Designing a nanobody against CutA

The target is the periplasmic divalent cation tolerance protein CutA from Cytophagales.

Target sequence: MVLIYVSLQKDAQASDVAELLLKSRLANHINIIHNIECMVYENDQITRSSETILLIKTKALLYKQIEEKLLNLQLQPAPKIFSAPMTQIEADYHDYLLKDTIKV

Starting nanobody, numbered sequentially along the chain: QVQLVESGGGVVQAGGSLRLSCAASGSVPDDDMMAWYRQAPGNVRRLVAAIITEGNFRNYEDSVRGRFTISRDNAENTVSLQMNSLKPEDTAIYYCNVRDINSRSPGEPISWGQGTQVTVSS

A model of the two together, with the target as the first chain:
Amino acid sequence: MVLIYVSLQKDAQASDVAELLLKSRLANHINIIHNIECMVYENDQITRSSETILLIKTKALLYKQIEEKLLNLQLQPAPKIFSAPMTQIEADYHDYLLKDTIKV
Amino acid sequence: QVQLVESGGGVVQAGGSLRLSCAASGSVPDDDMMAWYRQAPGNVRRLVAAIITEGNFRNYEDSVRGRFTISRDNAENTVSLQMNSLKPEDTAIYYCNVRDINSRSPGEPISWGQGTQVTVSS
Repeated sequence: MVLIYVSLQKDAQASDVAELLLKSRLANHINIIHNIECMVYENDQITRSSETILLIKTKALLYKQIEEKLLNLQLQPAPKIFSAPMTQIEADYHDYLLKDTIKV
Repeated sequence: QVQLVESGGGVVQAGGSLRLSCAASGSVPDDDMMAWYRQAPGNVRRLVAAIITEGNFRNYEDSVRGRFTISRDNAENTVSLQMNSLKPEDTAIYYCNVRDINSRSPGEPISWGQGTQVTVSS
């Protein structure tokens, strides 16, 4: 199981992207965290912006398909995408997260 | 493969409206993405708007949001771009394309149209 972190710079895109991924059966559960503050160090200064995050919890083997689909959407700016392993998951939640996802 | 033919381009005064149409020669799956791109002289093609019928997905470039509306008529195998409140900076060749969103090569559309010229005079 992996947690996939997707950063979108346009909050308006978040629901449509999440719905697309759910209808594709690539995941059955996506959290949307709206309008988080992002601070970065660039060119000797700190800049602030807003981001919206999709947290996608699914099978590790589906990561590549999710990445490819997100990149194929041609979102501008391009989404920032990474995953982290979910090392321990409560058993009923694990079964829930796998329910109705495509087999790999 | 699917051939795409754009129409509806022309010359219009600033503040005017145009409706572009893109006809596909064959069936385009509901989960394929159809899009409009534009290319101003000396520039690269840039996304203007995209639509996927399955899931009601729409995406717009910031400069056209609220002025342009993309729509798809699956029965007619067409995608349209309603362009309102046109500005001189909207002057470009407008291209239609089709993209498989499940492709392992995200940079490669299935097909491009030949383009239609839009000129907005001040």

Every structure and outcome here is a computed prediction, not a laboratory measurement.

1. Does binding get worse or better with R104A and P106Q? Most likely neither, by prediction. The binder's R104 rests against target E68, which alanine only grazes, and P106 lies against target L71 and N72, where glutamine finds no lasting contact. These two CDR3 side chains therefore seem dispensable. The starting sequence remains the working design.

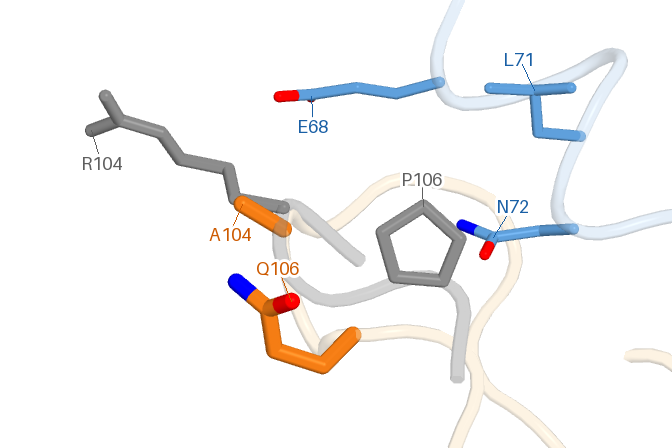
P106Q and R104A beside target E68, L71 and N72, with old side chains gray, new ones orange and target residues blue. Each close-up shows one of several predicted models, with close polar atoms joined by dashes; a bond that most other predictions lack is treated as absent in the text.

2. After E54L, R104P, G107S and E108P, does the binder hold the target more or less avidly? More avidly, the prediction suggests. In CDR2, E54 only brushes target L20, whereas leucine settles against target K23 and S24, plausibly using the lysine's hydrocarbon stem. In CDR3, P104 and P106 end up with little hold and P108 stays clear, but S107 and S105 gain backbone hydrogen bonds to target N72 and E68, respectively. Either loop could supply the gain, and all four substitutions enter the working design.

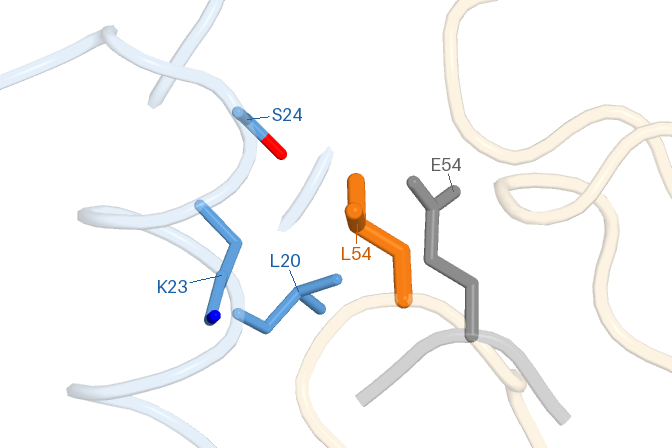
E54L beside target L20, K23 and S24.

3. Could you say whether G55I, F57E, P104V and S105T are favourable together? No, they are predicted to be highly unfavourable, and the binder can no longer be placed with confidence. Its F57 ordinarily lies against target D16, L73 and L75. Glutamate would bring negative charge beside an aspartate and two leucines, a likely source of trouble, though the other substitutions may contribute.

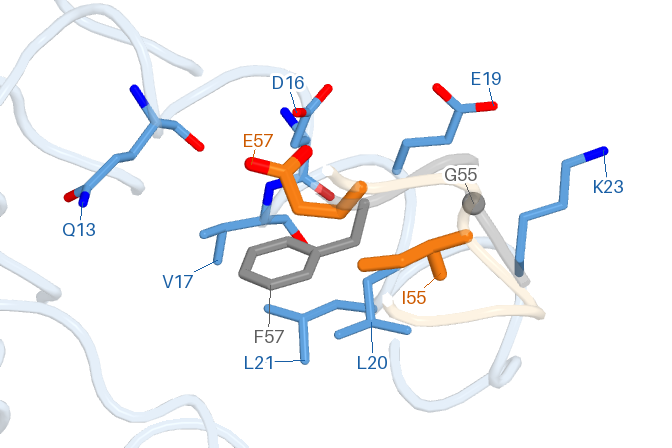
F57E and G55I laid onto the earlier design's pose, near target D16, V17, E19, L20 and K23.

4. Do L54E, S103T, P104S and S105G cost us anything? Yes, predicted binding falls. Restoring glutamate at binder position 54 loosens the fit against target K23 and S24. T103 loses the backbone hydrogen bond to target N72, while G105 bonds through backbone to target E68 and N72 but no longer rests on L71. The lost packing may outweigh that rearranged bonding.

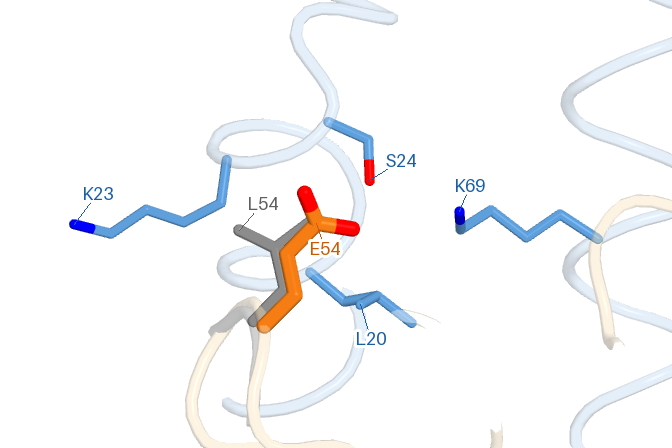
L54E beside target L20, K23, S24 and K69.

5. Might I52M, G55Y and S105F make this a weaker binder? Yes, weaker as modelled. M52 keeps the contact with target L20, Y55 spreads over target L20, K23 and S24, and F105 covers target E68, L71 and N72. However, the binder's L54 loses its packing, F57 leaves target L75, and position 105 gives up its backbone hydrogen bond. The added rings seem to gain contacts at the expense of existing ones.

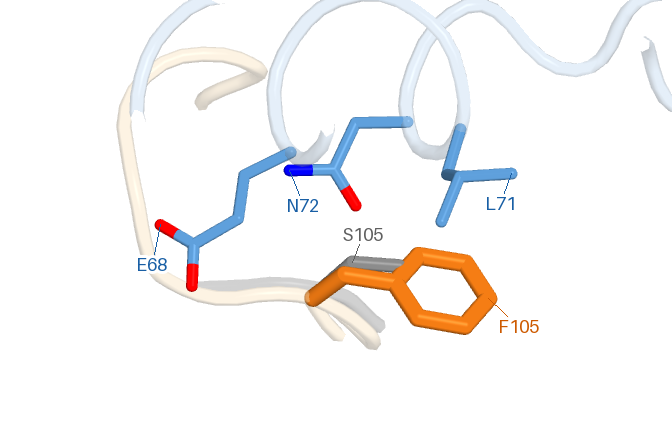
S105F beside target E68, L71 and N72.

6. After P29K, I101T and S103A, how well does this binder bind? Better than before, the prediction says. I101 leans on target K69, and threonine, also branched but carrying a hydroxyl, hydrogen bonds to it, which may suit this polar spot better. Binder positions 101 and 103 keep their backbone hydrogen bonds to target N72, although S107 loses its own. The binder's R99 shifts from target Q74 to N72, and K29 stays off the interface. The working design takes all three substitutions.

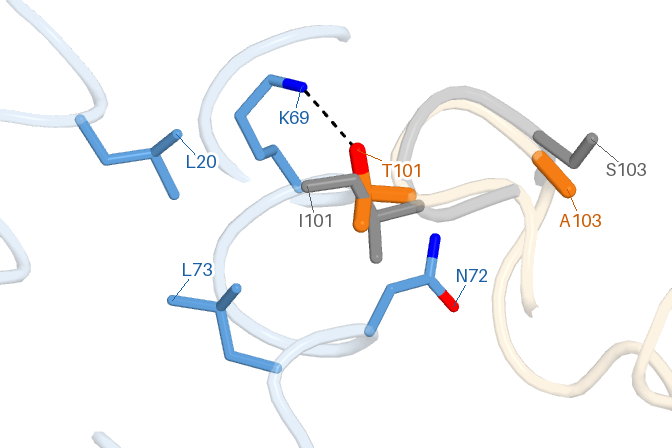
I101T and S103A beside target L20, K69, N72 and L73.

7. Is binding better or worse with L54I, N102R and A103G? Worse, by prediction. The binder's N102 hydrogen bonds to target K69, while arginine, an unpromising partner for a lysine, merely skims target N72. Isoleucine at 54 keeps target L20 and K23 but misses S24. G103 preserves its backbone hydrogen bond, so the other two substitutions look the likelier causes.

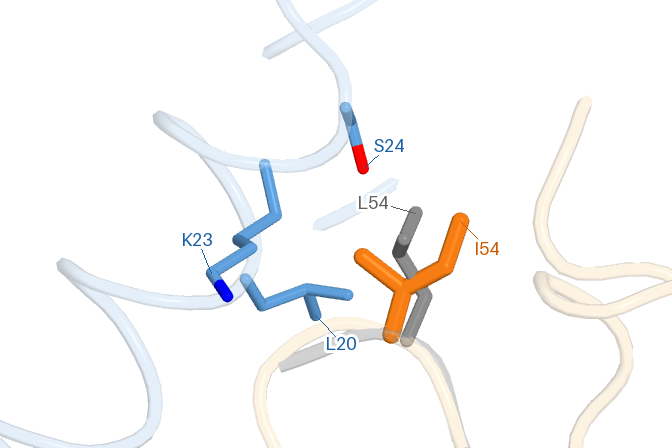
L54I beside target L20, K23 and S24.

8. With L54E, G55E, P104K and S105Q, is the target held more or less avidly? Less avidly, as computed. New hydrogen bonds appear, from E55 through backbone to target K23 and from Q105 to target N72, and K104 lies against target E68. Yet E54 abandons the leucine's patch on target L20, K23 and S24, and the binder's D31 loses a salt bridge to target K69. The added polar contacts apparently cannot cover those losses.

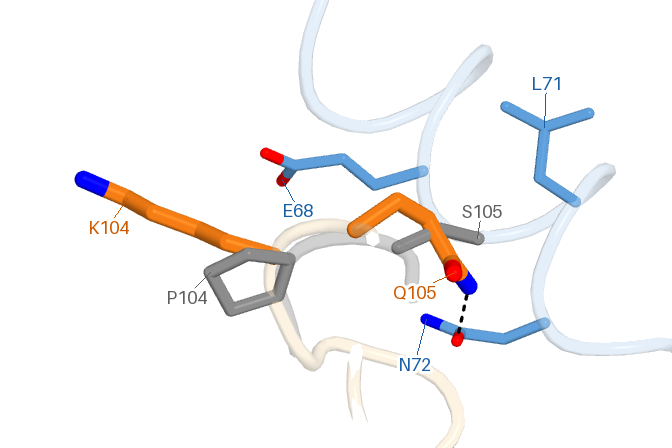
S105Q and P104K beside target E68, L71 and N72.

9. Would you call M33S, A103V and P104N a favourable change? No, the predicted loss is large. In CDR1, M33 reaches target L73 and Q74, and the much shorter serine holds neither. V103 and N104 make much the same contacts as their predecessors. Losing methionine's packing is thus the most visible explanation, even though the binder's Y37 gains a hydrogen bond to target Q74.

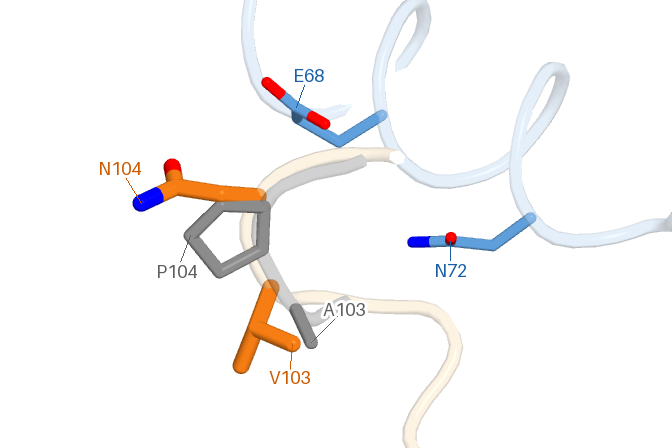
A103V and P104N beside target E68 and N72.

10. Is there a price for I52R, F57N, R99G and T101I? Yes, a steep one in predicted binding, with no reliable placement of the binder. In the working design, I52 and F57 cover target L20, L73 and L75, R99 rests on target N72, and T101 bonds to target K69. Offering charged or polar groups to those leucines is plausibly costly, but too much changes to single out one cause.

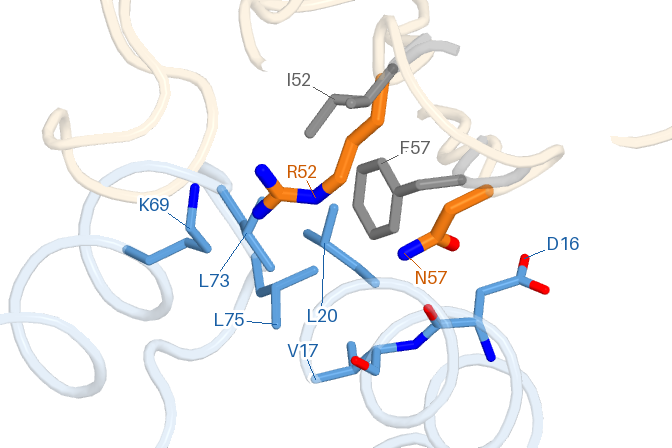
F57N and I52R laid onto the earlier design's pose, near target D16, L20, L73 and L75.

11. Do you suppose F57N, R58L and N59L weaken the binder? Yes, it is predicted to be far weaker, and its position becomes uncertain. Besides the F57 ring, this removes the amide of N59, which hydrogen bonds to target Q13 and the backbone of target Q74. A leucine side chain can do neither. The binder's R58 hardly meets the target, so positions 57 and 59 are the stronger suspects.

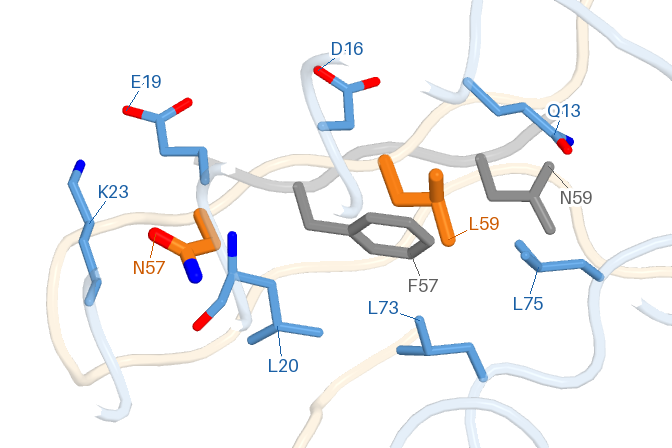
N59L and F57N with target Q13, D16, L20, L73 and L75.

12. How well does the binder do after D31Y, D100E, T101E and A103F? Far less well, by prediction, and no trustworthy arrangement emerges. D31 and T101, both polar partners of target K69, are replaced together. A bulky ring at binder position 103 might also crowd the backbone's approach to target N72, but without a dependable structure this remains conjecture.

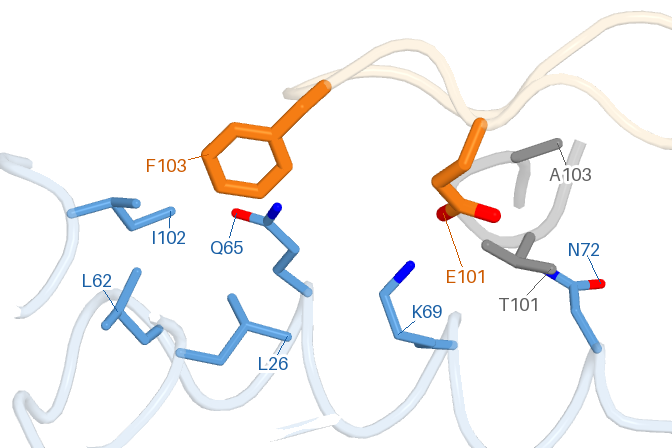
A103F and T101E laid onto the earlier design's pose, near target L26, Q65, K69 and N72.

13. Which way does binding move with L54G, R58S and T101L? It is expected to get worse. Glycine has no side chain to lay across target L20, K23 and S24. L101 keeps its backbone hydrogen bond and nestles against target K69, N72 and L73, but lacks the hydroxyl that bonded to K69. Either loss could matter, while S58 remains as peripheral as the arginine.

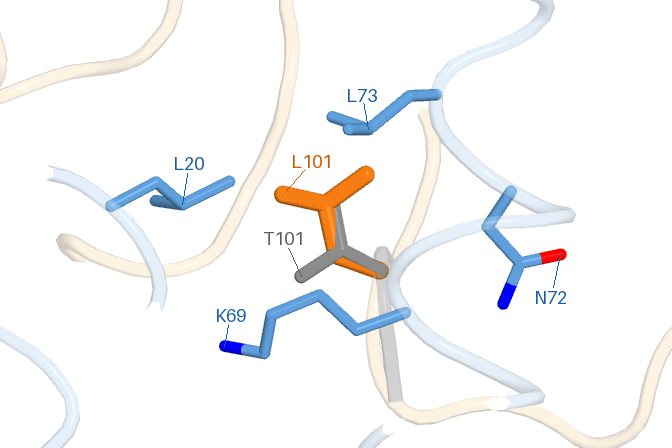
T101L beside target L20, K69, N72 and L73.

14. After L54F, F57W, R99S and D100N, is binding more or less avid? Less avid, as modelled. F54 retains target K23 and S24 but not L20, W57 trades target L75 for L20, and S99 falls short of target N72. The binder's I52 also loses its packing, D31 its salt bridge, and N59 its bond to target Q13. Larger rings may unsettle their neighbours here.

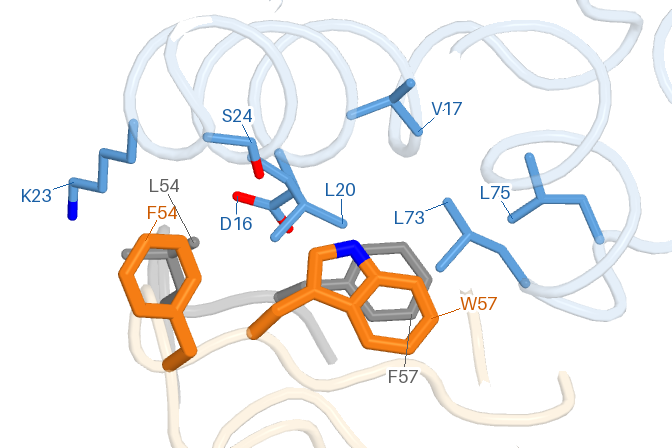
F57W and L54F beside target D16, L20, K23, S24, L73 and L75.

15. Are L54Y, D100E and S105D favourable for binding? No, the prediction is strongly unfavourable. Y54 leaves target L20 but still meets K23 and S24, adding a hydrogen bond to the K23 backbone. E100 stays marginal and D105 still rests on target L71. The contacts do not explain so large a drop, although placing a new acid near target E68 may contribute.

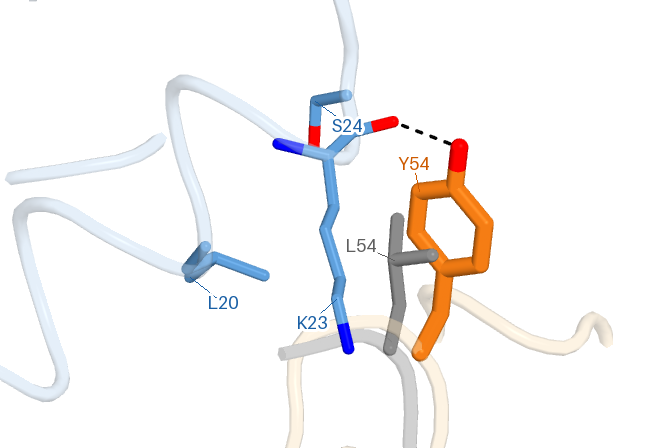
L54Y beside target L20, K23 and S24.

16. Do we give anything up with F57Y, N59V, P104D and S105T? Yes, computed binding declines. Y57 gains a hydrogen bond to the backbone of target L73 but loses touch with L75. V59 cannot reproduce asparagine's bonds to target Q13 and Q74, and D104 brings its negative charge close to target E68. Lost bonds and repulsion are both plausible costs.

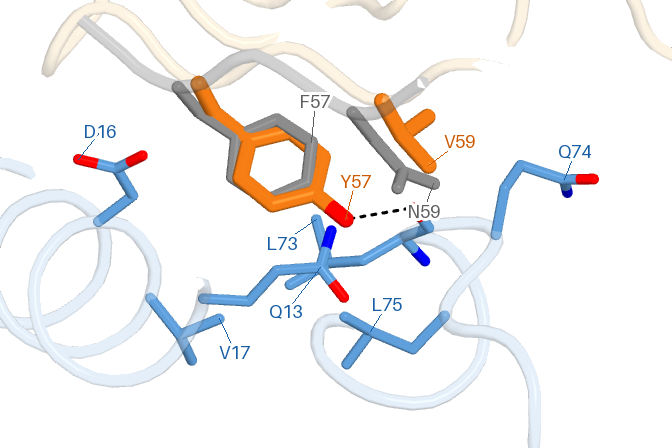
F57Y and N59V beside target Q13, D16, L73, Q74 and L75.

17. Would N102W and P106S leave us with a weaker binder? Not weaker; it is predicted to be stronger. N102 offers a hydrogen bond to target K69, whereas tryptophan stretches across target S24, L26, Q65, K69 and I102 and makes a backbone hydrogen bond to Q65. The binder's D31 loses its salt bridge and L54 leaves target S24, but F57 reaches target V17, and N59 and R99 gain hydrogen bonds. Position 106 has no lasting contact either way, so the broad ring is the likelier cause, though it is not tested alone. Both substitutions join the working design.

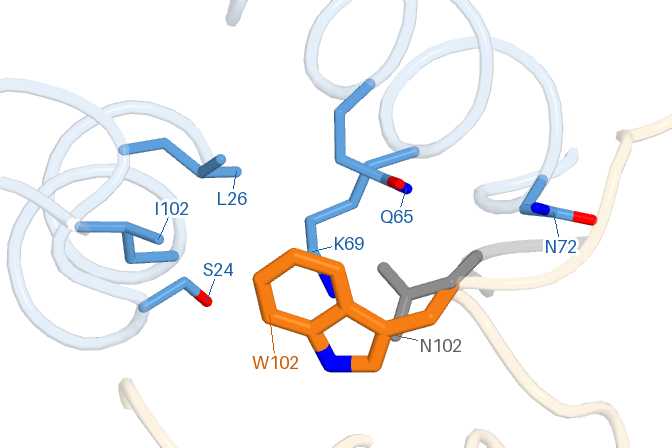
N102W beside target S24, L26, Q65, K69, N72 and I102.

The best design combines P29K, E54L, I101T, N102W, S103A, R104P, P106S, G107S and E108P. It is predicted to bind far better than the start, with a confidently modelled interface.

Final sequence: QVQLVESGGGVVQAGGSLRLSCAASGSVKDDDMMAWYRQAPGNVRRLVAAIITLGNFRNYEDSVRGRFTISRDNAENTVSLQMNSLKPEDTAIYYCNVRDTWAPSSSPPISWGQGTQVTVSS

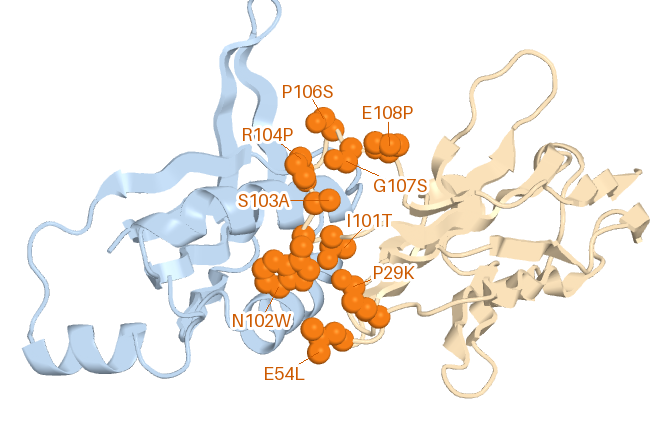
The whole final complex, with the target pale blue, the binder pale orange and side chains that differ from the start as orange spheres.

So what does CutA want from a binder? Because substitutions come in groups, preferences at single positions are inferences. The predictions favour hydrophobic cover for target L20, L73 and L75, supplied by the binder's M33, I52, L54 and F57. Beside that patch they favour an amide at binder position 59, bonding to target Q13 and the backbone of L73 and Q74, while framework D62 pairs with target K10.

In CDR3, they favour a small hydroxyl side chain at 101 for target K69, a broad aromatic at 102 reaching toward target L26 and I102, alanine at 103 and serine at 105. This stretch makes backbone hydrogen bonds along the target helix at Q65, E68 and N72, with the binder's R99 also holding N72.

The predictions disfavour designs that put small polar or acidic residues at binder position 57, replace L54, shorten M33, make position 59 nonpolar, enlarge position 103 or bring acids near target E68. Extra contacts alone are a poor guide, so weigh each against whatever it displaces.